Editing a minibinder against a Thorsellia YPEB domain protein

The surface this binder covers is a patch of helices and strands on the peptidase propeptide and YPEB domain-containing protein from Thorsellia. It mixes hydrophobic side chains with charged ones, many of them acidic. All structures and binding effects described here come from a model, and none is an experimental observation.

Target sequence: MKTQFFPMLLVASLSILLPNTEVFAKKSEQEMVRDAVRRGEILPLKQILELVNAEFDGDIIEIELDEDDDEWVYEIKVLTPQNRILEIEIDARKGRILDVDHK

Starting binder, a helical design of 73 residues: EEFSLEKFLKKKKKYIKRLVKNPETSLDYLEKAARRVKFLFAATEDLSEEEKKLIAEMYEMLKEAIKEREEEQ

Structure prediction before any mutation:
């Protein structure tokens, strides 16, 4: 009886289901951001908020993290005591202020 | 005045509440708001239990509002 193919077929069938490709290819944006923080590719949000609070007067009202040309940028909006909005762009890797736009 | 992440999150939750109750808020804007709330969770280390609760509540409000708008279309 030539049933030696059953073990080989079972192994091949399990391998063909490709669980690793589907799982890794569907990593969520949140997991990508968290992994980048853990690898030191971006600074944690708390550090960025502390920097903004130290450098600018007002309430932080909005926070975004965007990817632009393969670089992560924090975009922060601050409502000043004069009721104006500052839009601040910060390089997420080094915490360097890239731009301050007064609205 | 010292920055407090918890105070920031409480203010944002109040804003999100108004956002989801406003029928003129677009589906696209609600989806962007939900993405930003998930970003707050992902980019912050060592969240307190209260901070986690605030973020979860905001996200759930937005998800519910998104689902309702999708069912209307």
């Amino acid at each position: 009886m030539k049933t030696q193919f059953f073990p080989m077929l079972l192994v091949a069938s399990l391998s063909i289901l490709l669980p690793n490709t589907e799982v890794f290819a569907k990593k969520s944006e949140q997991e990508m951001v968290r992994d980048a923080v853990r690898r030191g590719e971006i600074l944690p949000l708390k550090q960025i908020l502390e920097l903004v609070n130290a450098e600018f007067d007002g309430d932080i009202i909005e926070i975004e993290l965007d990817e632009d040309d393969d670089e992560w940028v924090y975009e922060i909006k601050v409502l000043t005591p004069q009721n104006r909005i500052l839009e601040i762009e910060i390089d997420a890797r080094k915490g360097r202020i890239l731009d301050v736009d007064h609205k | 005045e010292e920055f407090s992440l918890e105070k920031f999150l409480k203010k944002k939750k109040k804003y999100i509440k108004r956002l989801v109750k406003n029928p003129e808020t677009s589906l696209d804007y609600l989806e962007k708001a939900a993405r930003r709330v998930k970003f707050l969770f992902a980019a912050t280390e060592d969240l307190s239990e209260e901070e986690k609760k605030l973020i979860a509540e905001m996200y759930e409000m937005l998800k519910e509002a998104i689902k309702e708008r999708e069912e209307e279309q």

Each candidate is made from the baseline, the best design so far, and compared with it. Edits are always to the binder. The model cannot place the starting design on the target with confidence, so its residues begin with no reliable contacts.

Candidate 1. Glu1Val changes the binder's first residue, Ala43Arg its second helix, and Glu45Arg the loop after that helix. Predicted binding is reduced. The placement remains uncertain, so contacts cannot explain the loss, and the edits are dropped.

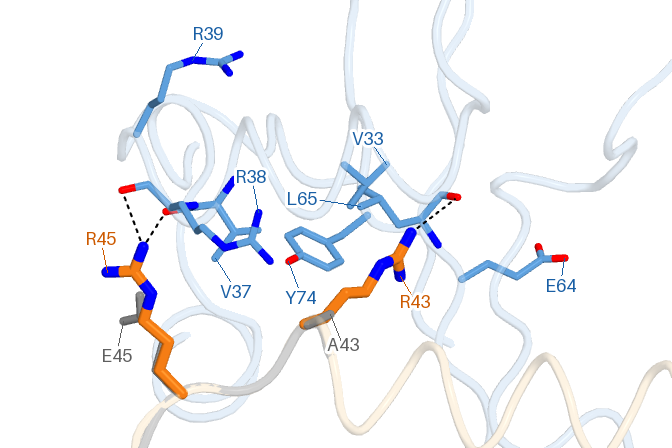
Ala43Arg and Glu45Arg near target Val33, Val37 and Tyr74, with the old binder overlaid on the new pose, old side chains gray, new ones orange and target residues blue. Throughout, dashed lines are the polar contacts of just the one model drawn; a bond that most other predictions lack is treated as absent in the text.

Candidate 2. Phe3Tyr adds a hydroxyl in the opening loop, and Leu5Glu puts a charge in the first helix. Neither old residue has a known partner. The pair underperforms in silico and is discarded, again with no dependable structure to show why.

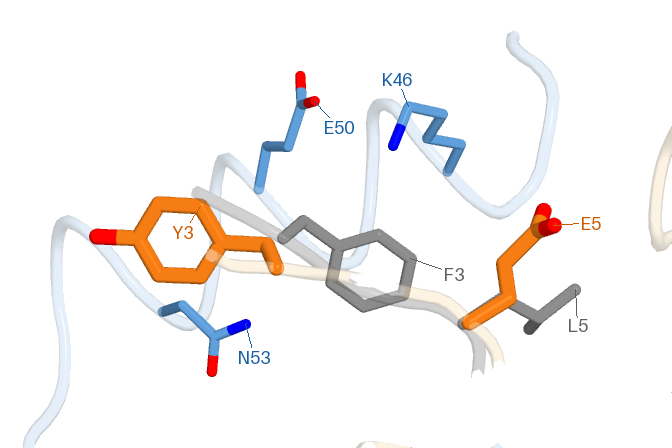
Phe3Tyr and Leu5Glu near target Lys46, Glu50 and Asn53, with the old binder overlaid on the new pose.

Candidate 3. Phe3Tyr returns, now with Glu1Asp in the same loop. Predicted binding is essentially unchanged, and the baseline stays. Tyr3 does lie against target Asn53, Asp59 and Ile60, with a hydrogen bond from its backbone to Asn53 and another to the backbone of Ile60. Asp1 finds no lasting partner. Plausible contacts alone need not make a better design.

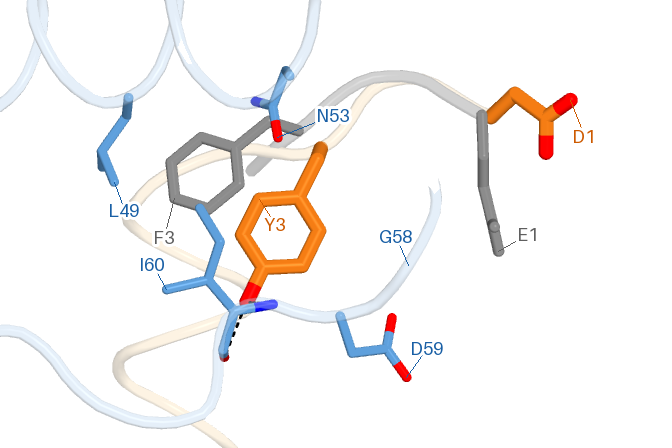
Phe3Tyr and Glu1Asp, with target Leu49, Asn53, Asp59 and Ile60.

Candidate 4. Arg35Lys exchanges one positive side chain for another in the second helix. It is predicted to be tolerated, but the binder still has no settled position, and the edit is not kept.

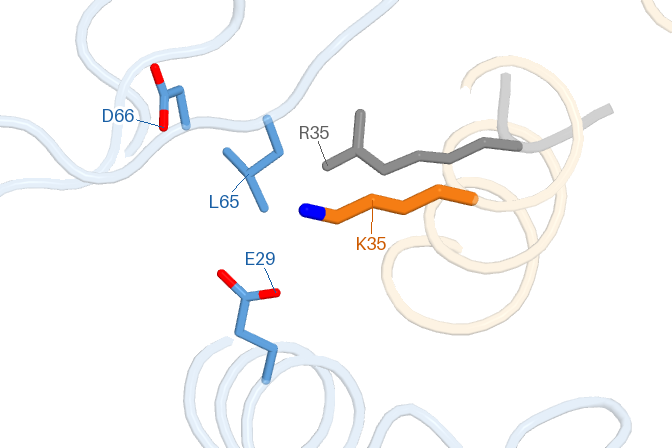
Arg35Lys beside target Glu29, Leu65 and Asp66.

Candidate 5. Ala43Leu enlarges a small side chain late in the second helix. By the model, this candidate is about as likely to bind as the baseline. The added hydrophobic bulk yields no clear docking, and alanine stays.

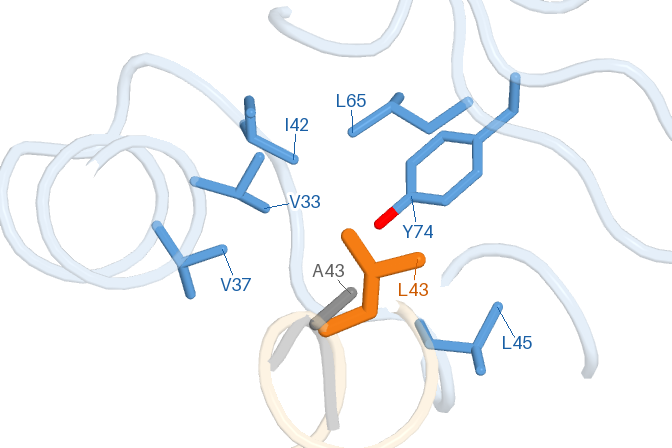
Ala43Leu among target Val33, Leu45, Leu65 and Tyr74.

Candidate 6. Phe8Gln removes a ring from the first helix, while Arg35Gln and Arg36Asn remove positive charges from the second. Predicted binding holds level, and none is adopted. With neither version reliably docked, this says little about what these positions could contribute.

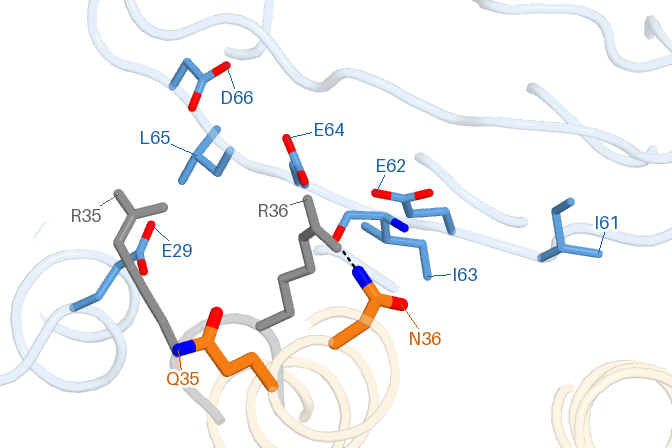
Arg36Asn and Arg35Gln near target Glu29, Glu62, Glu64 and Asp66.

Candidate 7. Lys11Gln neutralizes a side chain in the first helix. The design performs much like the baseline in silico, its position just as uncertain, so lysine remains.

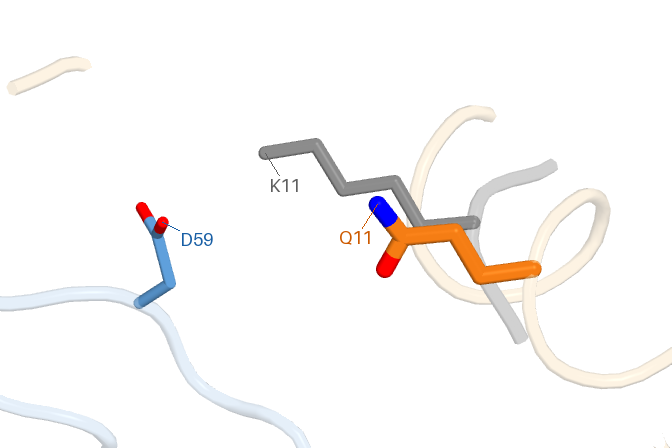
Lys11Gln near target Asp59.

Candidate 8. Phe41Ile trades a ring for a branched side chain in the second helix. The swap is predicted to be neutral. No trustworthy interface emerges, and it is set aside.

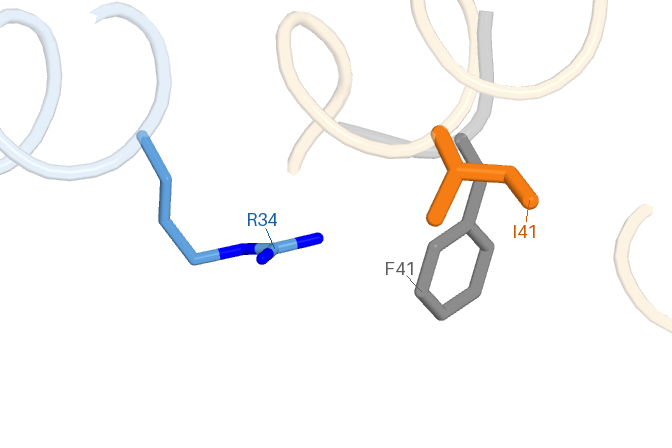
Phe41Ile near target Arg34, with the old binder overlaid on the new pose.

Candidate 9. Phe8Tyr in the first helix joins Lys38His in the second and Thr44Tyr in the following loop. Predicted binding is weaker, and the starting design remains the baseline. Without a credible pose, the loss cannot be traced to any one edit.

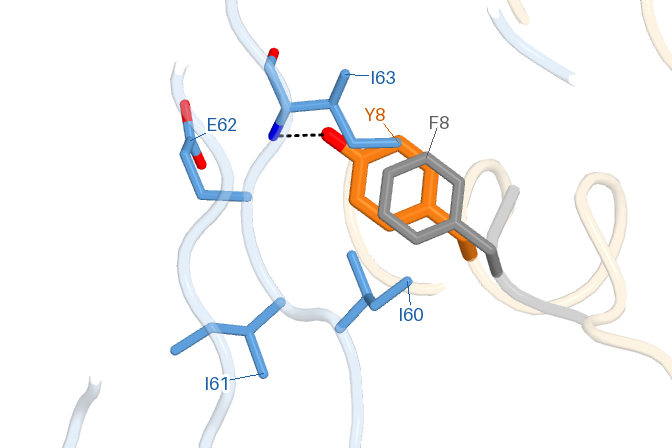
Phe8Tyr beside target Ile60, Ile61, Glu62 and Ile63.

Candidate 10. Leu5Met in the first helix and Phe39Leu in the second alter hydrophobic residues that have no established contacts. The candidate is far more likely to bind, by the model, and becomes the baseline. The binder now docks in a defined way: Met5 rests against target Leu45, Lys46 and Leu49, and Leu39 against Glu29. Flexible methionine may adapt well to the target's leucines, and Leu39 may fit where a ring is too bulky, but the two effects cannot be separated.

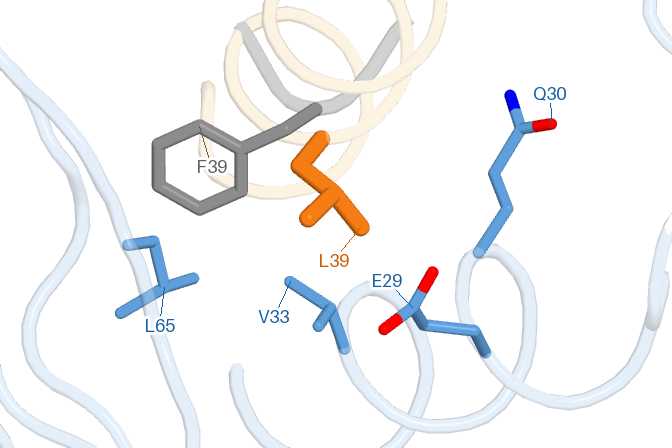
Phe39Leu near target Glu29, Gln30, Val33 and Leu65, with the old binder overlaid on the new pose.

Candidate 11. Met5Asp replaces the residue lying on target Leu45, Lys46 and Leu49, and Lys52Trp changes a third-helix residue with no stable target contact. Together they are predicted to be damaging and are dropped. The binder shifts, Asp5 only grazes Lys46 and Leu49, and Trp52 finds no partner. A short, charged side chain probably covers the leucines poorly, although the tryptophan may also contribute.

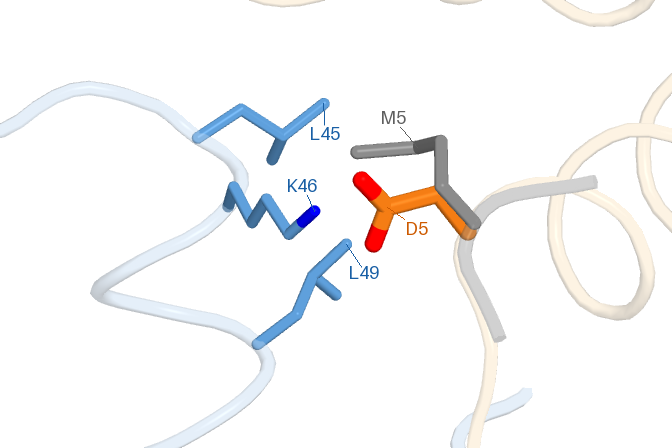
Met5Asp facing target Leu45, Lys46 and Leu49.

Candidate 12. Leu40Ile reshapes a second-helix residue that touches target Leu45 and Ile63. Predicted binding is improved, and the edit is carried forward. Ile40 keeps the same partners, and the gains appear elsewhere. Binder Arg35 hydrogen-bonds to the backbone of target Leu65, binder Arg36 meets target Glu62, and the backbone of binder Asp46 hydrogen-bonds to target Lys46. Branching closer to the backbone may seat the helix better. Here the credit belongs to a single edit.

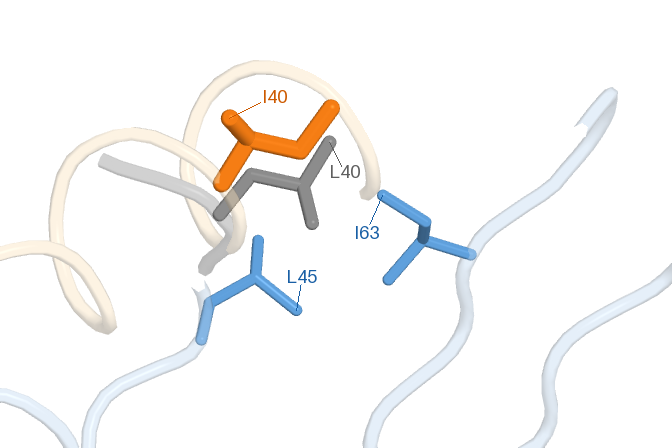
Leu40Ile against target Leu45 and Ile63.

Candidate 13. Phe3Ser removes a ring that contacts target Leu49, Glu50, Asn53 and Ile60, and Phe8Asp removes one lying on Ile60 and Ile63. Asp46Trp changes the loop residue whose backbone bonds to target Lys46. Predicted binding is much weaker, so the baseline stands. The model can no longer place the binder. Losing both rings from a largely hydrophobic patch is a likely cause, though no edit is tested alone.

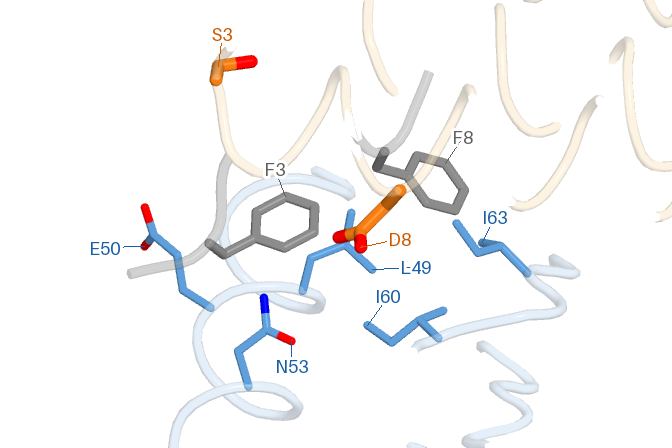
Phe8Asp and Phe3Ser, with target Leu49, Asn53, Ile60 and Ile63.

Candidate 14. Phe8Tyr modifies the ring on target Ile60 and Ile63. Arg36Lys changes a residue forming salt bridges with target Glu62 and Glu64, and Met61Leu a third-helix residue with no lasting target contact. This set outperforms the baseline in silico and replaces it. Tyr8 lies along target Ile61, Glu62 and Ile63 and hydrogen-bonds to the backbone of Ile63. Lys36 retains only the Glu64 bridge, and Leu61 makes no steady contact. Binder Phe3 gains target Ile63 while leaving Glu50 and Asn53, binder Glu1 loses its bond to Asn53, and binder Arg35 and Leu39 pick up Glu29 and Leu65, respectively. The tyrosine may help by anchoring to the target's strand. However, it also appeared in candidate 9, so any benefit probably depends on the surrounding design.

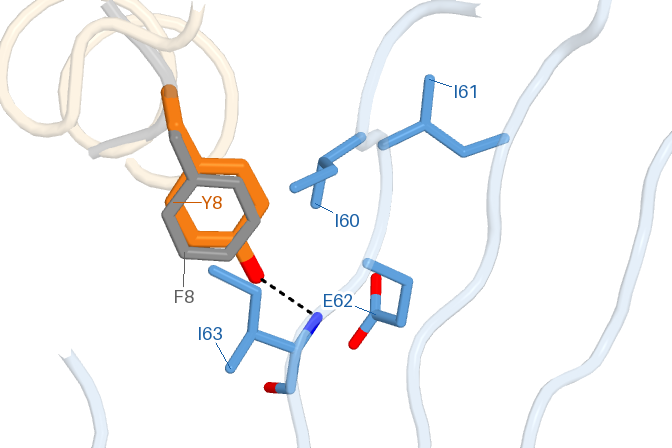
Phe8Tyr along target Ile60, Ile61, Glu62 and Ile63, with the old binder overlaid on the new pose.

Candidate 15. Glu1Phe replaces a residue that just brushes target Asn53, and Lys38His one that leans on Gln30. Leu39Phe restores the original ring where leucine meets target Glu29, Leu65 and Trp72. By the model, this design is far less likely to bind, and it is discarded. The defined pose disappears. Together with candidate 10, this suggests that phenylalanine is too large for position 39, although other edits accompany both changes.

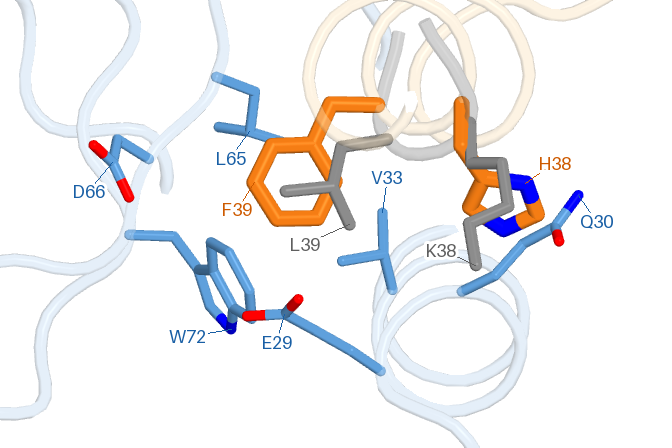
Leu39Phe and Lys38His near target Glu29, Gln30, Leu65 and Trp72, with the variant overlaid on the earlier design's pose.

Candidate 16. Met5Arg puts a charge where methionine touches target Leu45. Ala42Ile enlarges a second-helix residue that nestles against target Gln30, Val33 and Arg34 and bonds to Arg34 through its backbone. The combination is predicted to be severely damaging and is not kept. No reliable docking survives. Isoleucine may crowd a space suited to alanine, arginine may sit badly on leucine, or both.

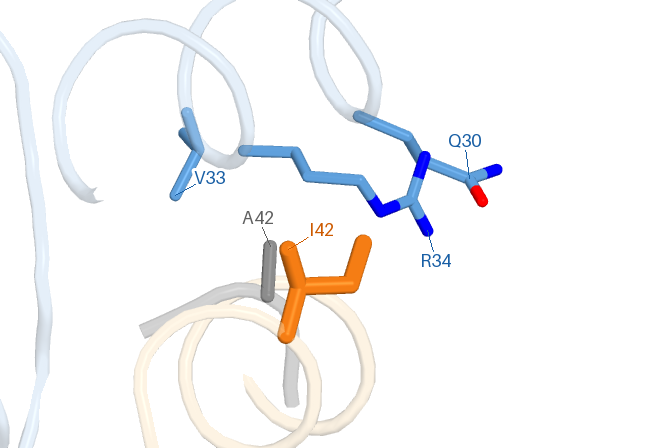
Ala42Ile against target Gln30, Val33 and Arg34.

Candidate 17. Lys11Arg and Lys17Arg in the first helix, and Ala34Tyr in the second, alter residues without persistent target contacts. Predicted binding stays about the same, and so does the baseline. Arg11 hydrogen-bonds to the backbone of target Ile60, and binder Tyr59 to target Gln30, while Arg17 and Tyr34 remain unengaged. The new bonds may add little because water competes for exposed polar groups.

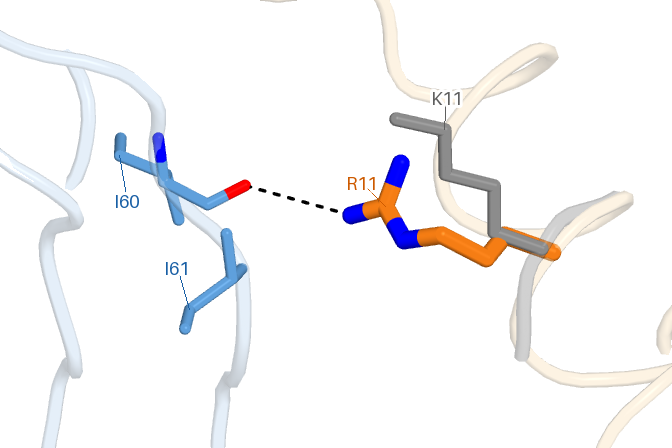
Lys11Arg beside target Ile60 and Ile61.

The best design overall is candidate 14, carrying Leu5Met, Phe8Tyr, Arg36Lys, Phe39Leu, Leu40Ile and Met61Leu. Its predicted binding is far stronger than that of the starting design, and its interface is modelled with confidence.

Final sequence: EEFSMEKYLKKKKKYIKRLVKNPETSLDYLEKAARKVKLIFAATEDLSEEEKKLIAEMYELLKEAIKEREEEQ

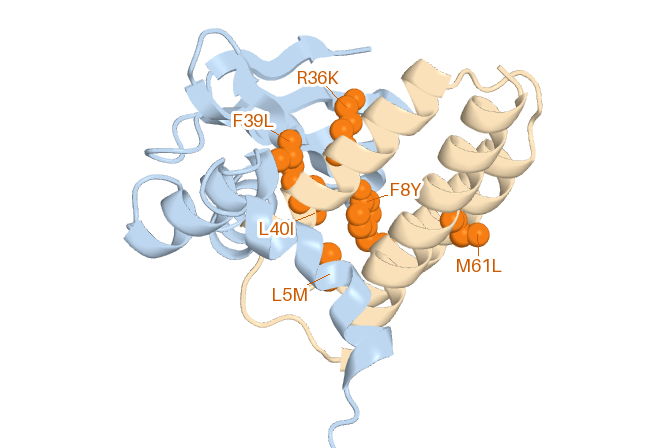
The whole final complex, with the target pale blue, the binder pale orange and side chains that differ from the start as orange spheres.

For this target, the predictions favor a hydrophobic center with carefully sized side chains. Binder Phe3 covers target Leu49, Ile60 and Ile63, and Met5 covers Leu45. Tyr8 offers both a ring and a hydrogen bond to the strand at Ile63. Leu39 fits by target Leu65 and Trp72, and Ile40, the only improvement isolated by a single edit, meets Ile63 and Glu64. A small residue at 42 appears to suit the close approach to target Val33 and Arg34.

Around that center, the modelled interface pairs positive binder residues with the target's acids: Lys12 with Glu62, Arg35 with Glu29 and Asp66, and Lys36 with Glu64. The backbones of binder Ala42 and Thr44 bond to target Arg34, and that of Ala43 to the backbone of Leu45.

The predictions argue against charge at binder position 5, small polar replacements for the rings at 3 and 8, phenylalanine at 39 and extra bulk at 42. Each of these warnings is an inference from edits made in combination.